# Mutating a minibinder against a TNase-like protein

The target was the TNase-like domain-containing protein of *Sphingosinicella microcystinivorans*.

Target sequence: MFAAALILSCIAPSVHDGDSLRCQGERVRLVGIDAPEMADSPRCKDGRRARSDCHEGRAVTSRDLLRSLTRGEVRCTVTGRDTYGRVLARCVSDGVDLNKAMLRAGMARRYR

Starting binder sequence: MTAEELIRERLRRIRFRSPEDRRIAEAVVLFLFRLVAAGAPEEQIEIFARGARRLGVPPSFLEFVREKGREAQ

Here is the predicted structure of the unmutated complex.
């Protein structure tokens, strides 16, 4: 039995940080990248992250780039789910691979 | 011609590693223009400018984009 790949599509999805978006009610994580965290995020408040990972200016800039790239239709090909059930995906908008764009622009770093 | 249209037109003269890098660079420099036009903090502007340089946008082109943003304030 062959299952079709799950694709989520949405217009101008909600973007809260530089490696996530909300599409069709799902929290979508861009697979393979890690964007800077907002200074007030729980991960930054508990003191476990490096200060460069918890830099408000970088986090806002990373988020705002992703928002600018997702003003139109976004198509996300689901590649998995994490242990909390969040969708892991590779997303494209206007012919731009969003996962690659965030890396190429220096707004995210590779994550395993 | 709008400032954004002029930026797009002039960007076509720049060589990039790939057509995808050109599309990414276009998004970055247009967002940079809008940040400058909105009076965004210089720290944020410079982070974005660094991203554009990483993609192959020349410093002189980035100064051109910043000038257009200042004119639009």
């Amino acid at each position: 039995m062959f299952a079709a790949a799950l694709i989520l599509s949405c217009i101008a999805p909600s973007v809260h940080d530089g490696d996530s978006l909300r599409c069709q009610g799902e929290r979508v994580r861009l697979v393979g990248i890690d964007a800077p965290e907002m200074a007030d995020s729980p991960r930054c408040k508990d003191g476990r992250r490096a200060r460069s990972d918890c830099h408000e200016g970088r986090a806002v800039t990373s988020r705002d780039l992703l928002r600018s790239l997702t003003r139109g239709e976004v198509r996300c090909t689901v590649t998995g789910r994490d242990t909390y059930g969040r969708v892991l995906a590779r997303c494209v908008s206007d012919g731009v691979d969003l996962n690659k764009a965030m890396l190429r622009a220096g707004m995210a770093r590779r994550y395993r | 011609m709008t400032a954004e249209e002029l930026i797009r037109e002039r960007l076509r003269r720049i060589r990039f590693r790939s057509p995808e890098d050109r599309r990414i660079a276009e998004a970055v420099v247009l967002f940079l223009f809008r940040l400058v036009a909105a009076g965004a903090p210089e720290e944020q502007i410079e982070i974005f400018a660094r991203g554009a340089r990483r993609l192959g946008v020349p410093p002189s082109f980035l100064e051109f984009v910043r000038e257009k943003g200042r004119e639009a304030q």

All structures and binding effects here are computed predictions, which only experiments could confirm.

## R17W and V28L

Together, the binder mutations R17W and V28L were predicted to destabilize the complex. R17 had lain in a loop near the target's like-charged R104, while V28, in helix 2, grazed the target's L65 and A105. The variant could not be placed reliably, so any crowding by the larger side chains remained conjecture. The starting design stayed the incumbent.

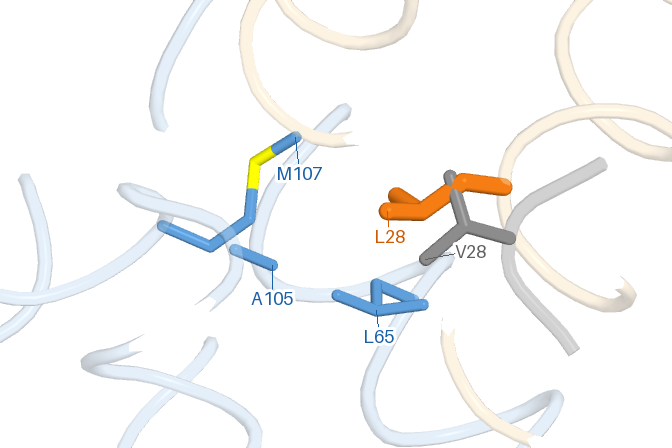
V28L beside target residues L65, A105 and M107, with the old side chain gray, the new one orange and the target's residues blue. Each close-up shows one of several predicted models, with close polar atoms joined by dashes; the description keeps to bonds found in a majority of the models.

## A27V, F48Y and L55Y

This variant came out behind in the prediction, with an uncertain binding mode. A27 in helix 2 had rested against the target's L69. In helix 3, F48 had met target residues T61, L65 and M107, and L55 had met R104. Each replacement added bulk, and Y48 brought a hydroxyl to a largely nonpolar patch, but their effects could not be separated.

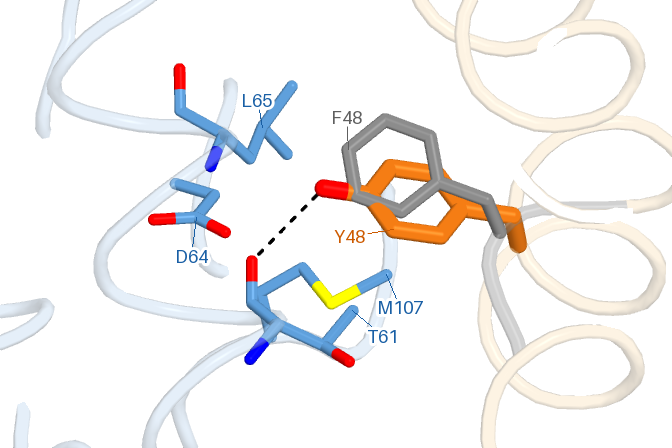
F48Y with target residues T61, D64, L65 and M107.

## P59E

Computed binding was essentially unchanged by P59E. Neither side chain at this helix 4 position made lasting contact with the target. A salt bridge appeared elsewhere, between binder R23 and target D94, but the mutation was not retained.

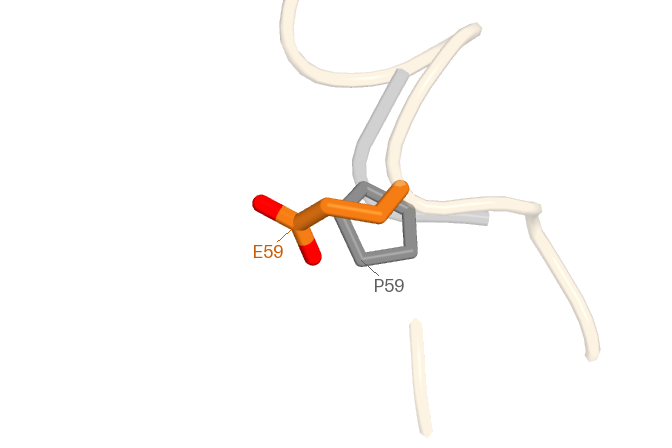
P59E, with no target residue near enough to draw.

## R10E

R10E came out level with the incumbent in the prediction and was set aside. Position 10, in helix 1, stayed clear of the target with either charge. Binder E20 no longer lay near the target's like-charged D97, to no evident benefit.

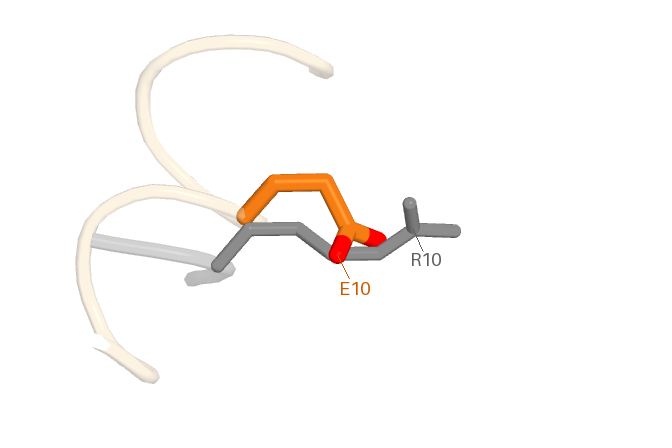
R10E, with no target residue within drawing range.

## A27L, R34K and F48R

With these mutations, computed binding went down sharply, and no dependable arrangement emerged. A27 had touched the target's L69, and R34, also in helix 2, had been near the target's R71, a charge pairing that lysine would preserve. F48R put a charge where an aromatic ring had met the target's L65 and M107, a plausible but unisolated cause.

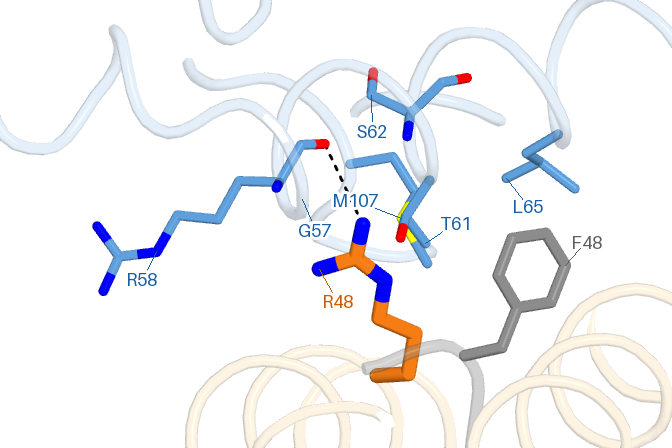
F48R among target residues G57, R58, T61, S62, L65 and M107.

## I24E and F48W

The pair was predicted to destabilize the complex severely, leaving the binder's placement in doubt. I24, in helix 2, had nestled against the target's A101, where a carboxylate could be costly to bury. Tryptophan kept position 48 aromatic but may have been too large for the patch around the target's T61 and M107.

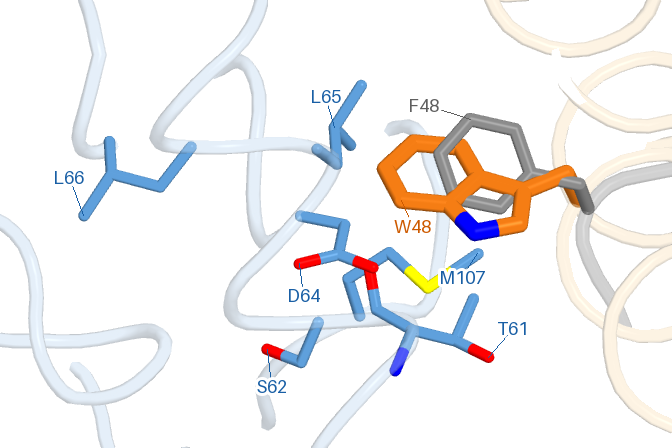
F48W, laid onto the incumbent's pose, with target residues T61, S62, D64, L65, L66 and M107.

## R34N and Q44N

R34N with Q44N came out behind in the prediction. The former removed a positive charge near the target's R71, while the latter shortened a helix 3 side chain that had hydrogen-bonded to the target's D64. Asparagine may have lacked the reach, though the model was too uncertain to tell.

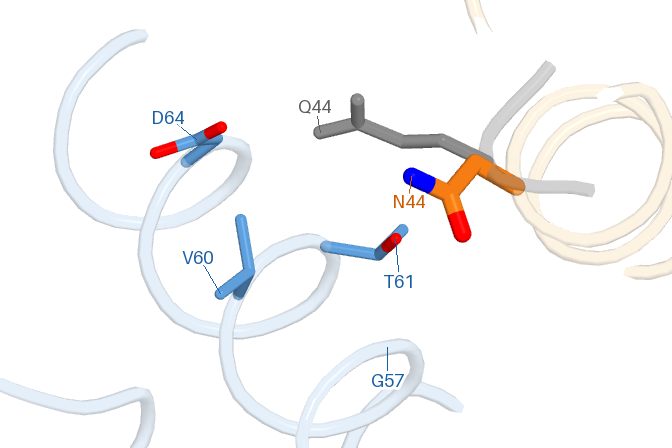
Q44N with target residues G57, V60, T61 and D64.

## L6E, R10E and F31L

Computed binding went up greatly with this variant, which became the incumbent. Positions 6 and 10 in helix 1 stayed off the target. In helix 2, F31 had lain against target residues D64 and S68, whereas L31 met D64 and L65, perhaps a better hydrophobic fit. Binder E20 lost both its salt bridge to target K100 and its proximity to the like-charged D97. R10E alone had been neutral, which pointed toward F31L, L6E or the combination.

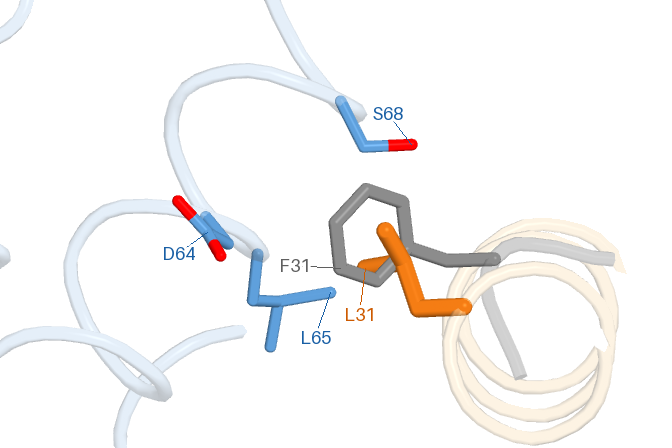
F31L with target residues D64, L65 and S68.

## R17V, D21S and E43L

These mutations came out far behind the new incumbent in the prediction. V17 removed a like charge near the target's R104 but made no lasting contact. In helix 2, D21's salt bridge to R104 became a serine hydrogen bond, and in helix 3, L43 gave up E43's hydrogen bond to the target's H55. The polar losses probably outweighed any relief from repulsion.

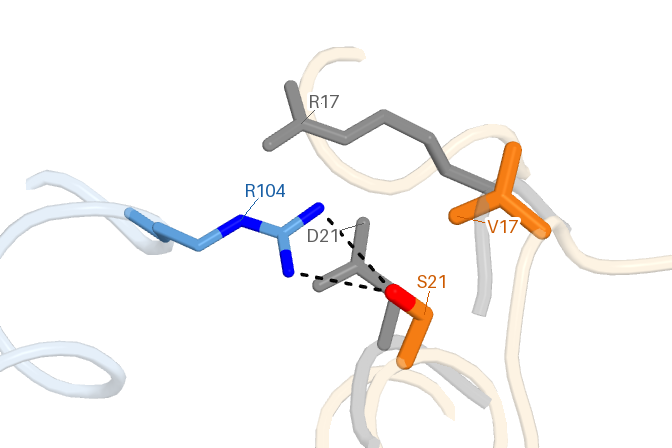
D21S and R17V with the target's R104.

## V28K and F48M

V28K with F48M was predicted to destabilize the complex greatly, and the model settled on no trustworthy position. V28 had sat against the target's L65, a poor neighbor for a charge. Methionine kept position 48 nonpolar but lacked the flat ring that had met the target's T61 and M107. Either change could have been responsible.

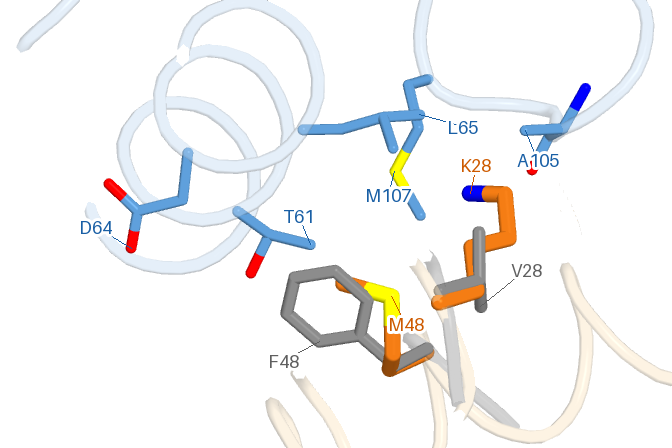
F48M and V28K, laid onto the incumbent's pose, with target residues T61, D64, L65, A105 and M107.

## E20V, R54K and L55K

Computed binding went down steeply for this combination, whose new contacts could not be established. E20, in helix 2, had touched the target's V96 and hydrogen-bonded to the backbone of D97, a bond that valine's side chain cannot form. In helix 3, R54 and L55 had leaned on the target's G106 and R104, respectively.

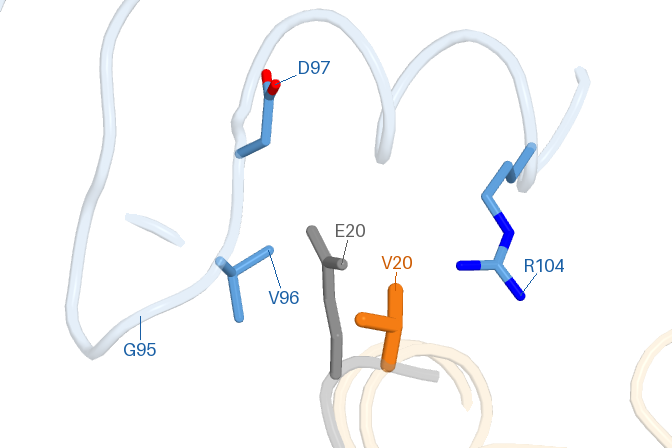
E20V with target residues G95, V96, D97 and R104.

## E20N and G51I

This variant came out far behind in the prediction and lacked a credible bound structure. Asparagine shortened the side chain that had reached the backbone of target D97. G51, in helix 3, had only brushed the target's A105, but glycine can permit a close approach that isoleucine would obstruct.

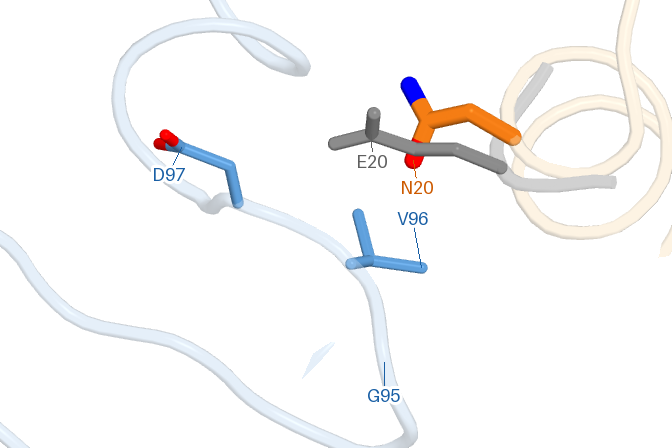
E20N with target residues G95, V96 and D97.

## L55K

On its own, L55K was predicted to destabilize the complex strongly. Leucine had rested against the target's R104, whose long carbon chain offers nonpolar surface. Lysine probably fitted that surface poorly and added repulsion, although no reliable structure showed this. The mutation could by itself have accounted for the predicted loss with E20V, R54K and L55K.

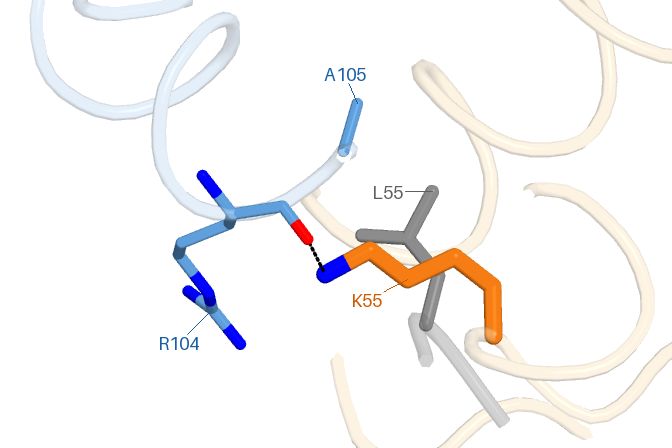
L55K with target residues R104 and A105.

## E20Y and Q44I

A large drop in computed binding followed E20Y and Q44I. Y20 lay against the target's G95 and V96 but lacked E20's hydrogen bond to the D97 backbone. Q44 had only skimmed the target's T61, and I44 touched G57 instead. The new packing apparently did not compensate for the lost polar groups.

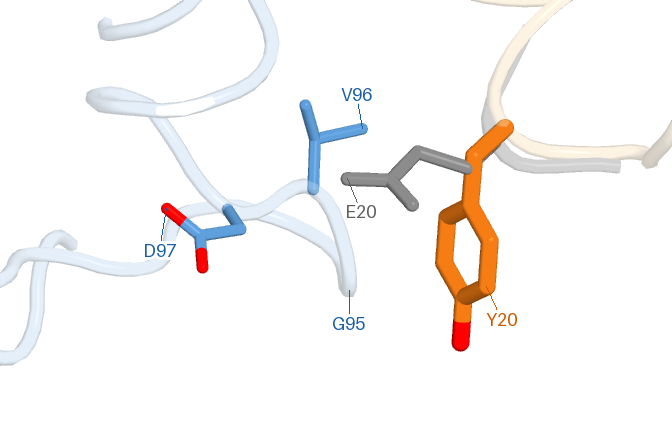
E20Y with target residues G95, V96 and D97.

## P59E with L6E, R10E and F31L in place

In this background, P59E came out ahead in the prediction and joined the incumbent. Position 59 again made no sustained contact, so the contacts did not explain the gain. The same mutation had been neutral in the starting design, suggesting that its effect depended on the surrounding sequence.

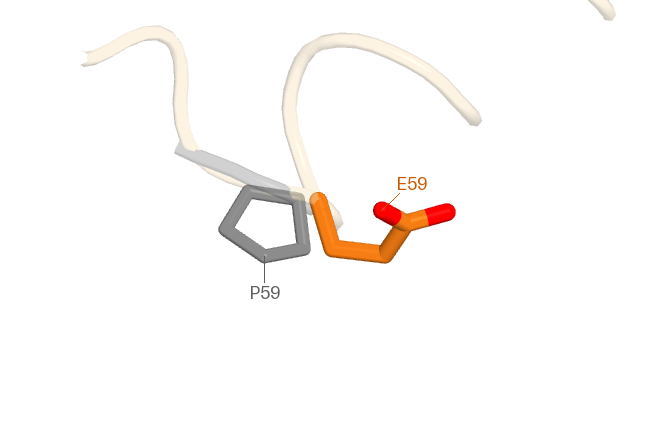
P59E, with no target residue close enough to show.

## L35A and I45K

L35A in helix 2 and I45K in helix 3 were together predicted to stabilize the complex, and both were kept. Neither position engaged the target before or after. However, binder E43 and Q44 gained packing against target H55 and T61, respectively, hinting at a small resettling of helix 3.

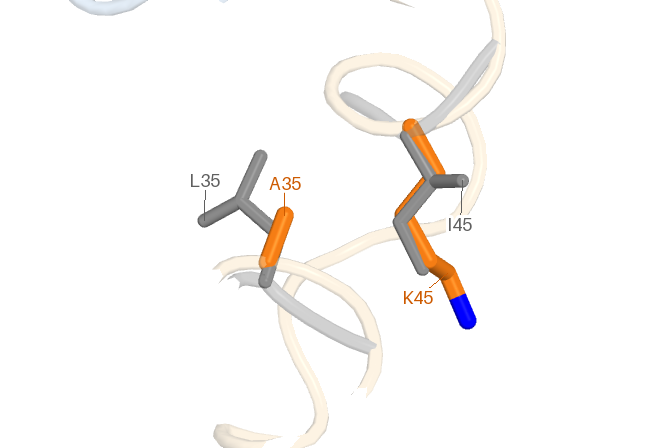
L35A and I45K, with no target residue near enough to draw.

## The resulting design

The best design carried L6E, R10E, F31L, L35A, I45K and P59E. It came out far ahead of the start in the prediction, with a confidently modelled interface.

Final binder sequence: MTAEEEIREELRRIRFRSPEDRRIAEAVVLLLFRAVAAGAPEEQKEIFARGARRLGVPESFLEFVREKGREAQ

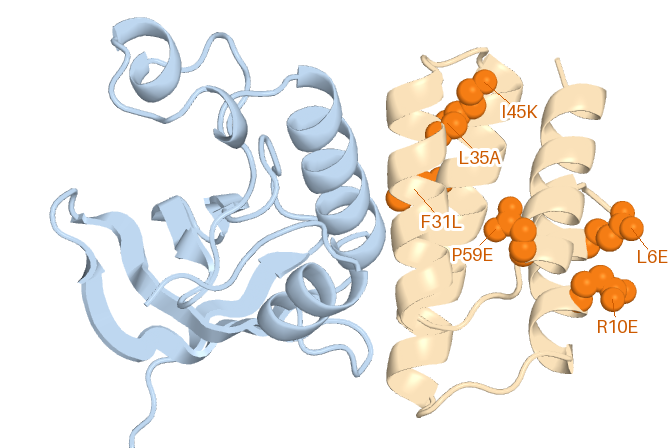
The whole final complex, with the target pale blue, the binder pale orange and side chains that differ from the start as orange spheres.

## What this target wants from a binder

The predictions favored a nonpolar core presented by binder helices 2 and 3. I24 met the target's V96 and A101, V28 and L31 met its L65, and I47 and F48 covered its T61 and M107. L55 lay against the target's R104 and A105, and was the only contact residue tested by a single mutation.

Around that core, the favored design had acidic side chains at binder positions 20, 21 and 43. E20 bonded to the target's D97 backbone and regained its salt bridge to K100, D21 paired with R104, and E43 hydrogen-bonded to H55. Binder R23 paired with target D94, while R54 hydrogen-bonded to the backbone of target L103 and R104.

The predictions argued most directly against lysine at binder position 55. Combined mutations also counseled against charges at 24, 28 and 48, extra bulk at 27, 28, 48 and 51, and replacing the interfacial acids or Q44. Every variant that replaced F48 came out behind in the prediction, though always alongside other changes. Of the retained mutations, only F31L touched the target, so the predictions also favored exploring positions outside the interface while preserving its contacts.